Interviewer: The target is a DUF3489 domain-containing protein from Rhodobacterales: MTTTKKTECNQADAKATKHTSKPKPYKKARLAAMLSRPRGATQSQLEKALGWQPHSVRAAISQLRKGGADVLLDRSGKTPTYRIDAAA

The starting binder is a nanobody: EVQLVESGGGLVQPGGSLRLSCAASGFTESVPLYGWFRQAPGQEREFVALIFRRTGATDYEDSAKGRFTISRDNAKNTVYLQMNSLKPEDTGVYFCAAFSLDPPTDSILEYWGQGTQVTVSS

Predicted starting complex, target first:
């Protein structure tokens, strides 16, 4: 009985080939820039533009508020819209 | 279009401090947001800090909190990064970025400097 055993170690490569769209570091800056637009952005627009889950968008907005950004949630229209007040 | 030039990098011992500057020129009045990013050899570019031009509101990556301070001087069109308590893991090329708005297309425009080297080594 002759058995040839070949050791194949691809675990590092398999891990490296997993779909891993790491959140790009600048996505937080892109969120902040979208909120600075005159028309702001809805929750859904931020999720779609950044590829983020709803809770990630909310967490990033919370962090901006902690840093002093006056992020308003404008409920006057049909869809609530986040906007940074740029009033001078 | 916006041009960014970083300066103030150098070699410093652990625990030391550096102050980076980013001089912005061109059409800067439409830029609501500036940031600092860094890149170590073989690593992806990493967010460090951002600042809103008008209000001065800020946000930081967790590793920078309490050690780094982003600030701006709108009269000089300059953004700063004060780095204190520097560690070897802070070593890298530091880039200034500007995030402008294109109102007709509602697109975000990104402008990057060439970077300044920061090396923290004993």
């Amino acid at each position: 009985m002759t058995t040839t055993k070949k050791t194949e170690c691809n675990q590092a490569d398999a891990k490296a080939t997993k779909h891993t769209s790491k959140p790009k570091p600048y996505k937080k800056a892109r969120l902040a820039a979208m909120l600075s637009r005159p028309r702001g952005a809805t929750q859904s627009q931020l999720e779609k533009a950044l590829g983020w889950q709803p809770h990630s968008v909310r967490a990033a907005i919370s962090q901006l508020r902690k840093g002093g950004a006056d992020v308003l949630l404008d409920r006057s229209g049909k869809t609530p819209t986040y906007r940074i007040d740029a009033a001078a | 279009e916006v041009q960014l030039v970083e300066s103030g990098g150098g070699l410093v011992q652990p625990g030391g401090s550096l102050r980076l500057s980013c001089a912005a020129s061109g059409f800067t009045e439409s830029v609501p947001l500036y940031g600092w990013f860094r890149q170590a050899p073989g690593q992806e570019r990493e967010f460090v800090a951002l600042i809103f031009r008008r209000t001065g509101a800020t946000d930081y990556e967790d590793s920078a909190k309490g050690r780094f301070t982003i600030s701006r001087d709108n009269a000089k069109n300059t953004v700063y990064l004060q780095m204190n308590s520097l560690k070897p893991e802070d070593t890298g090329v530091y880039f200034c970025a500007a995030f402008s708005l294109d109102p007709p297309t509602d697109s975000i425009l990104e402008y990057w400097g060439q970077g300044t080297q920061v090396t923290v080594s004993s």

Designer: Every structure and binding outcome here is a computational prediction, not a measurement.

Interviewer: Numbering sequentially along each chain, take L33W+A57Q. Binder Leu33 in CDR1 touches target Ala29, Ala32 and Ala33, while Ala57 in CDR2 meets target Gly68 and Ala69. What happens?

Designer: Predicted affinity is far lower, and no reliable binding pose emerges. Either larger side chain might crowd these small target residues, but their effects can't be separated.

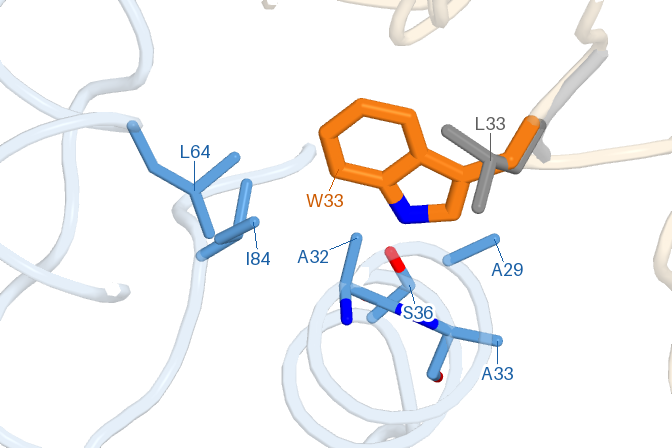
L33W overlaid on the earlier pose near target Ala29, Ala32 and Ala33, with the old side chain gray, the new orange and target residues blue. Throughout, dashed lines are the polar contacts of just the one model drawn; some don't hold up in repeat predictions, and the text doesn't count them.

Interviewer: And F52V? Binder Phe52 in CDR2 rests against target Ala32, Leu64, Ala69 and Ile84.

Designer: This mutant is a much poorer predicted binder and can't be placed with confidence. Valine is probably too short to cover that hydrophobic patch.

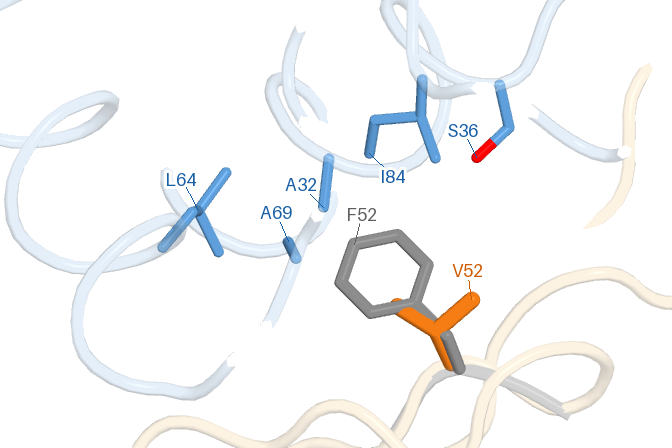
F52V overlaid near target Ala32, Leu64, Ala69 and Ile84.

Interviewer: F52P+D106G replaces the same ring along with CDR3's Asp106, which forms salt bridges with target Arg37 and Arg39.

Designer: It is far inferior by the score, with no dependable pose. Losing the ring, losing the charge or altering the loop backbones could each contribute.

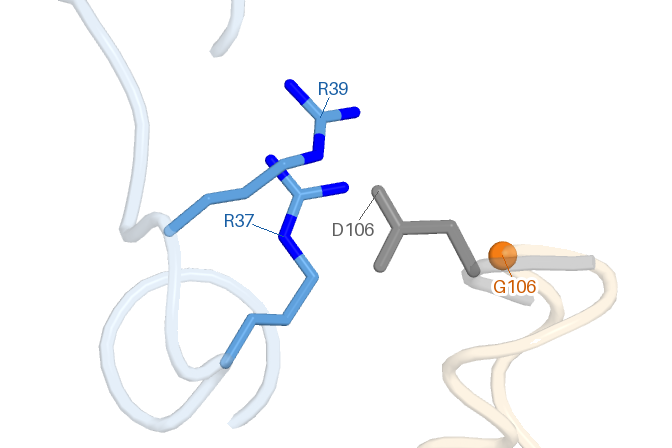
D106G overlaid near target Arg37 and Arg39.

Interviewer: What about I108W? Ile108 in CDR3 lies against target Ala33 and Met34.

Designer: That is expected to hurt. Tryptophan reaches target Ala29, Arg30 and Ala33, but the binder shifts, and its Leu33, Phe37 and Leu101 lose contact with target Ala33, Tyr26 and Arg37 respectively. The bulk seems to displace other contacts.

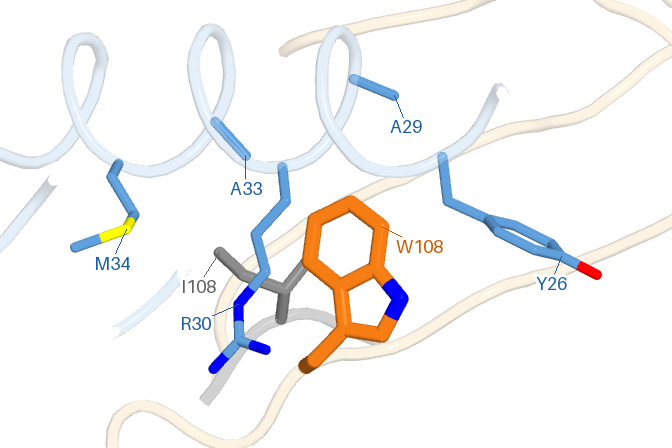
I108W beside target Ala29, Arg30, Ala33 and Met34.

Interviewer: D106L+E110R changes two CDR3 acids: Asp106, paired with target Arg37 and Arg39, and Glu110, paired with target Arg30.

Designer: Predicted affinity is much lower, and the binder's placement is uncertain. Removing both acids and adding a positive charge plausibly suits this arginine-rich surface poorly.

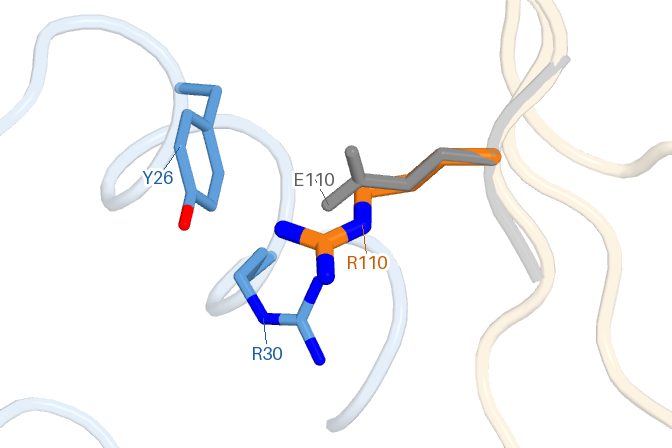
E110R overlaid near target Tyr26 and Arg30.

Interviewer: How about L50K+D59P in CDR2? Leu50 grazes target Lys28, Ala29, Ala32 and Leu64. Binder Asp59 touches that leucine and forms a salt bridge with that lysine.

Designer: The pair is expected to hurt badly, and no convincing complex forms. The new lysine may be repelled by the target's, while proline removes the bridging acid and could distort the backbone.

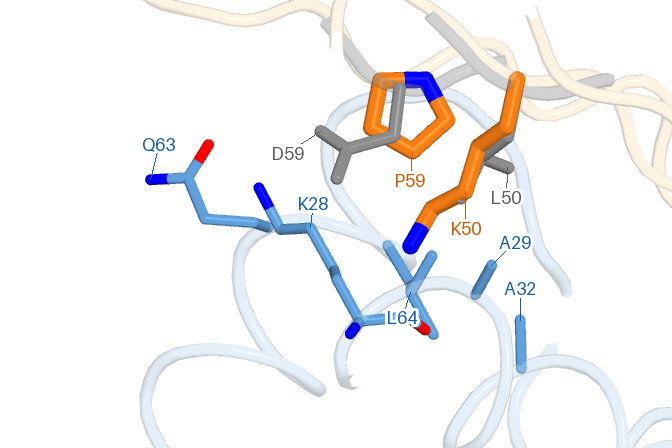
L50K+D59P overlaid near target Lys28, Ala29 and Leu64.

Interviewer: L50D+R54H changes that leucine and CDR2's Arg54, which only brushes target Ala86 and Ala88.

Designer: It is a far poorer predicted binder, without a trustworthy pose. Burying a charge at binder position 50 may be costly whatever its sign, though neither mutant isolates that position.

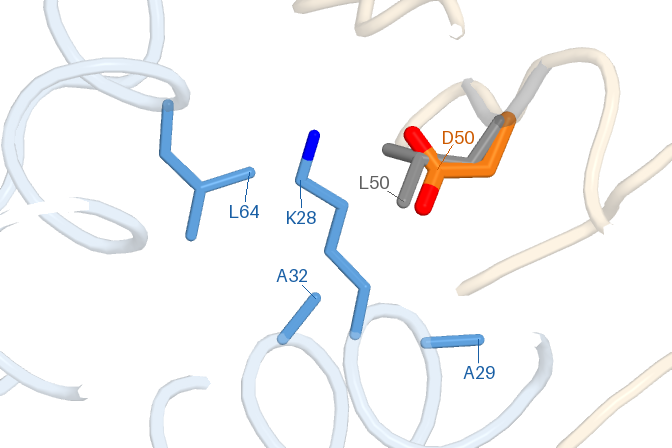
L50D overlaid near target Lys28, Ala29, Ala32 and Leu64.

Interviewer: What does F52W do where the phenylalanine meets target Ala32, Leu64, Ala69 and Ile84?

Designer: The modelled interface deteriorates. Tryptophan keeps those contacts and adds a hydrogen bond to target Ser36, but the pose moves and binder Leu33 loses target Ala29. The patch appears to fit phenylalanine's size better.

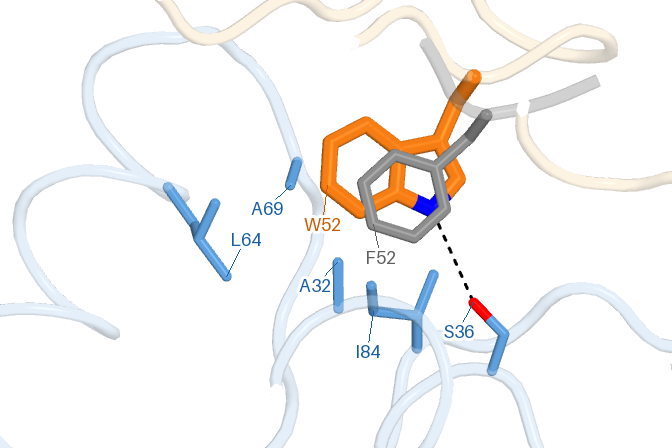
F52W beside target Ala32, Ser36, Leu64 and Ile84.

Interviewer: And E110Y alone, replacing the acid paired with target Arg30?

Designer: Predicted affinity is lower. Tyrosine finds no lasting contact, and binder Asp106 sits less closely against target Arg37. The lost salt bridge is the likely cause.

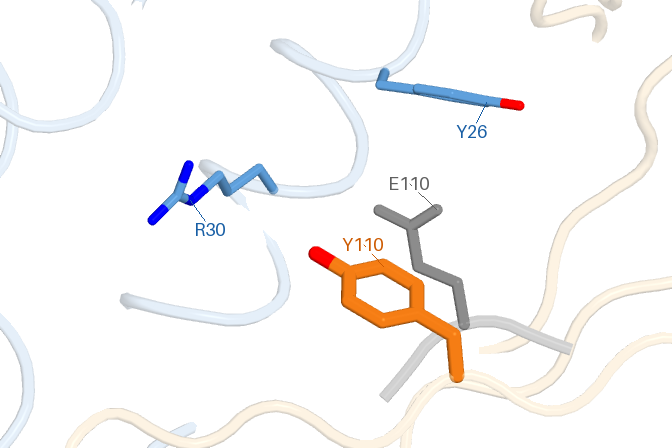
E110Y with target Tyr26 and Arg30.

Interviewer: D59Q+E110K replaces the salt-bridge partners of target Lys28 and Arg30.

Designer: The modelled interface deteriorates sharply. Binder Gln59 retains only target Leu64, and binder Lys110 hardly reaches target Tyr26. Both bridges are gone, which probably explains the drop.

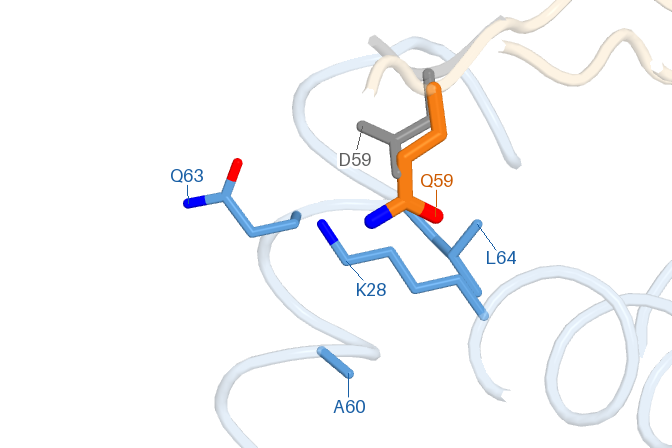
D59Q beside target Lys28, Gln63 and Leu64.

Interviewer: Still on the starting design, consider F99Y+P104G in CDR3. Phe99 touches target Ala29, while binder Pro104 has no stable contact.

Designer: This is a better predicted binder and becomes the best design so far. Tyr99 covers target Ala29 and Ala33, while Gly104 still lacks a steady partner. In the shifted pose, binder Leu50 meets target Leu64, and binder Arg54 hydrogen-bonds to the backbone of target Ala86. Broader packing or a more flexible loop could be responsible.

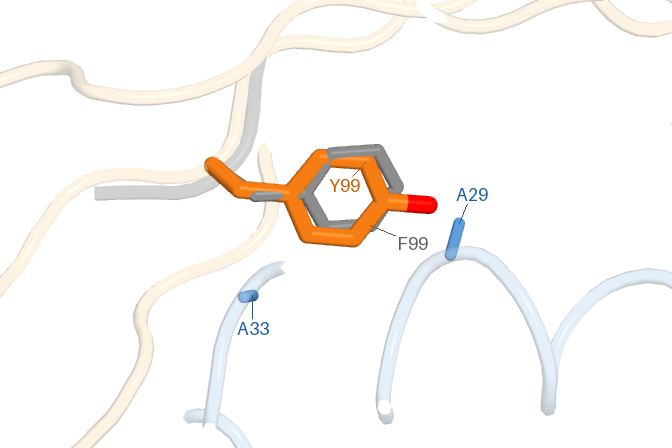
F99Y near target Ala29 and Ala33, with the old binder overlaid on the new pose.

Interviewer: From there, I108L? Binder Ile108 now contacts target Ala33, Met34 and Arg37.

Designer: It is far inferior by the score. Leucine meets target Arg30 instead, and binder Tyr99 and Leu50 lose target Ala33 and Leu64 respectively. Isoleucine's shape seems to matter beyond its hydrophobicity.

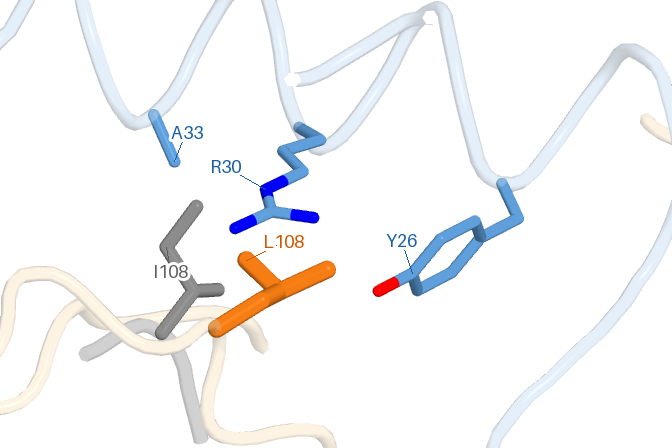
I108L overlaid near target Tyr26, Arg30 and Ala33.

Interviewer: Y99F reverts the tyrosine lying on target Ala29 and Ala33, keeping binder Gly104.

Designer: The reversal is expected to hurt. Phenylalanine holds only target Ala29, and binder Leu50 and Phe52 lose contacts too. In this setting, the hydroxyl apparently helps seat the binder.

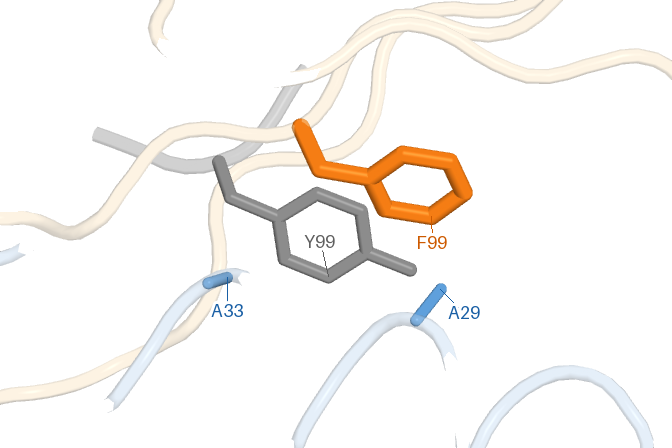
Y99F beside target Ala29 and Ala33.

Interviewer: What about P32K in CDR1, where proline touches target Ser36?

Designer: Predicted affinity is higher, so this substitution is carried forward. Lysine keeps that contact, and binder Phe47 takes over from binder Trp112 against target Tyr26. The contacts don't clearly explain the gain.

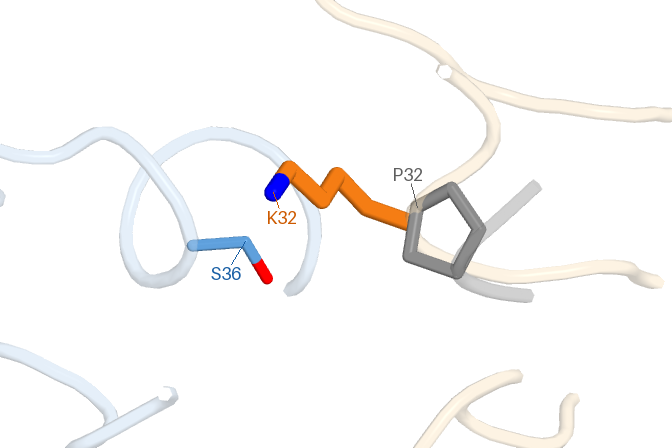
P32K beside target Ser36.

Interviewer: And T58L? Thr58 in CDR2 makes a backbone-to-backbone hydrogen bond with target Gly67.

Designer: Predicted affinity is about the same, and threonine stays. The bond survives, presumably because it needs no particular side chain. Binder Asp106 loses its bridge to target Arg39 without evident cost.

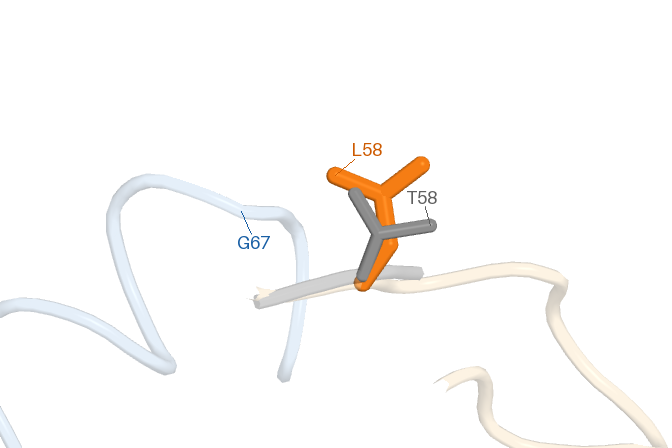
T58L overlaid near target Gly67.

Interviewer: R54F+E110H replaces the arginine bonded to target Ala86's backbone and the glutamate paired with target Arg30.

Designer: This mutant is a much poorer predicted binder. Phenylalanine rests on target Ala88, and histidine has no consistent partner. A small nonpolar contact probably can't repay the lost polar ones.

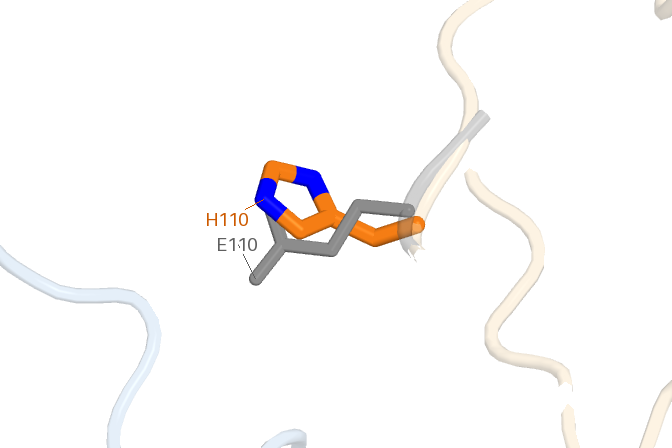
E110H, with no target residue close enough to draw.

Interviewer: What of L33W by itself, where leucine covers target Ala29, Ala32 and Ala33?

Designer: It is inferior by the score to the best design so far. Tryptophan covers the same alanines, but despite some gains elsewhere, binder Leu50 loses target Ala29 and binder Phe52 loses target Ala32 and Leu64. The double ring may be too bulky.

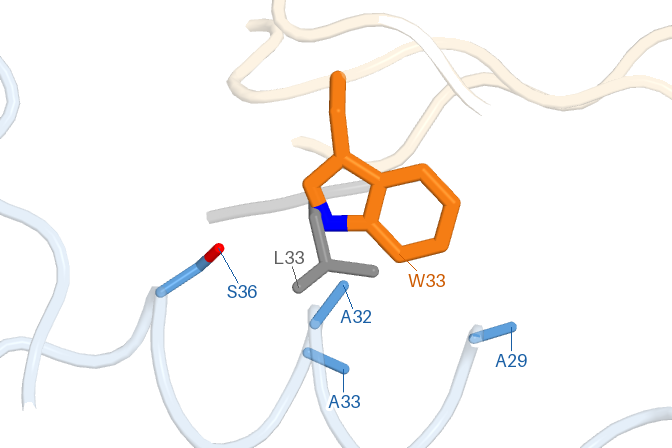
L33W beside target Ala29, Ala32 and Ala33.

Interviewer: And L33F, against those same alanines?

Designer: The modelled interface improves, making this the best design so far. Phenylalanine keeps the alanines, while binder framework residues Phe37, Arg45 and Tyr60 gain contacts with target Ala29, Tyr26 and Lys28 respectively. A single flat ring may fit this helix face better, though tryptophan produces similar gains and losses, so contacts alone don't settle it.

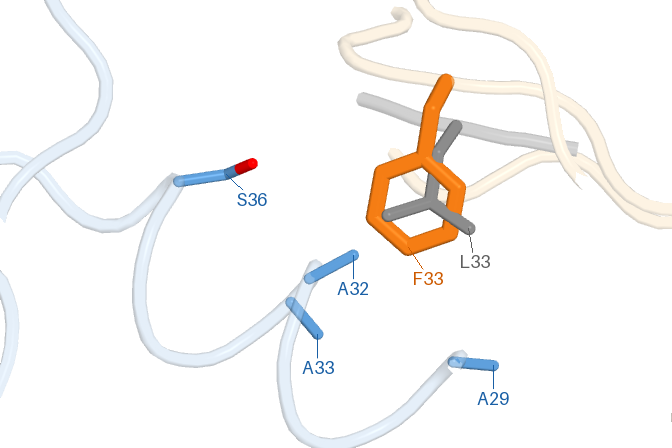
L33F beside target Ala29, Ala32 and Ala33.

Interviewer: How does Y99F fare now, with binder Tyr99 only skimming target Ala29 and Ala33?

Designer: Predicted affinity is essentially unchanged, and tyrosine stays. Phenylalanine just brushes target Ala29, and binder Glu44 gains a salt bridge to target Lys22. The hydroxyl seems to matter less once this position is loosely engaged.

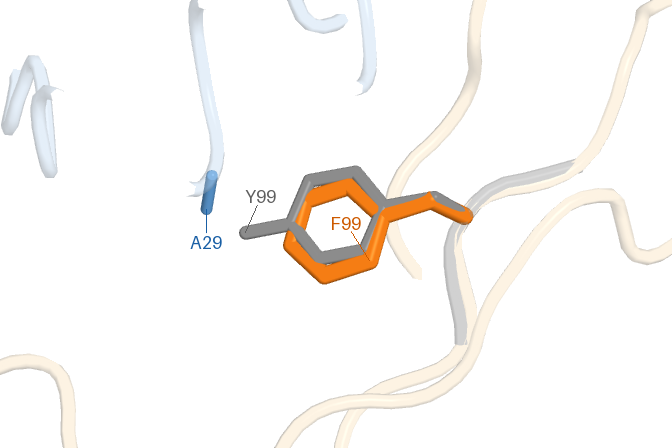
Y99F overlaid near target Ala29.

Interviewer: Which design is best overall?

Designer: P32K+L33F+F99Y+P104G, a far better predicted binder than the start, with a confidently modelled interface: EVQLVESGGGLVQPGGSLRLSCAASGFTESVKFYGWFRQAPGQEREFVALIFRRTGATDYEDSAKGRFTISRDNAKNTVYLQMNSLKPEDTGVYFCAAYSLDPGTDSILEYWGQGTQVTVSS

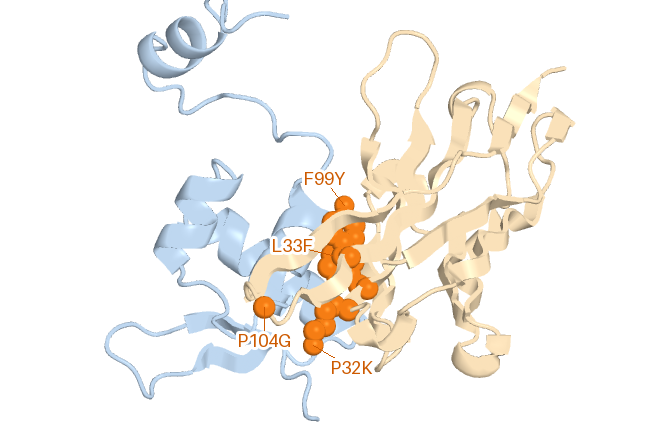
The final complex, with the target pale blue, the binder pale orange and the substituted side chains as orange spheres.

Interviewer: So what does this target want from a binder?

Designer: The predictions favor closely fitted hydrophobic side chains against its alanine-rich helix: binder Phe33 over target Ala29, Ala32 and Ala33, binder Phe52 on target Ala32 and Ile84, and binder Ile108 on target Ala33 and Ser36. Framework Phe37 and Phe47 extend that surface. Lysine is preferred to proline at binder position 32, while Tyr99's advantage depends on context and Gly104's contribution is unresolved.

Around this core, they favor keeping binder Asp59 opposite target Lys28 and binder Arg54 by target Ala86's backbone, although both are changed only in paired substitutions. Binder Glu110 is also preferred, even though neither its salt bridge nor those of binder Asp106 appear in the final interface. Binder position 58 bonds through its backbone and tolerates leucine.

They disfavor tryptophan at binder positions 33, 52 and 108, valine at 52 and leucine at 108. Less certainly, they also disfavor a charge at 50 and positive residues in place of the acids facing this basic target.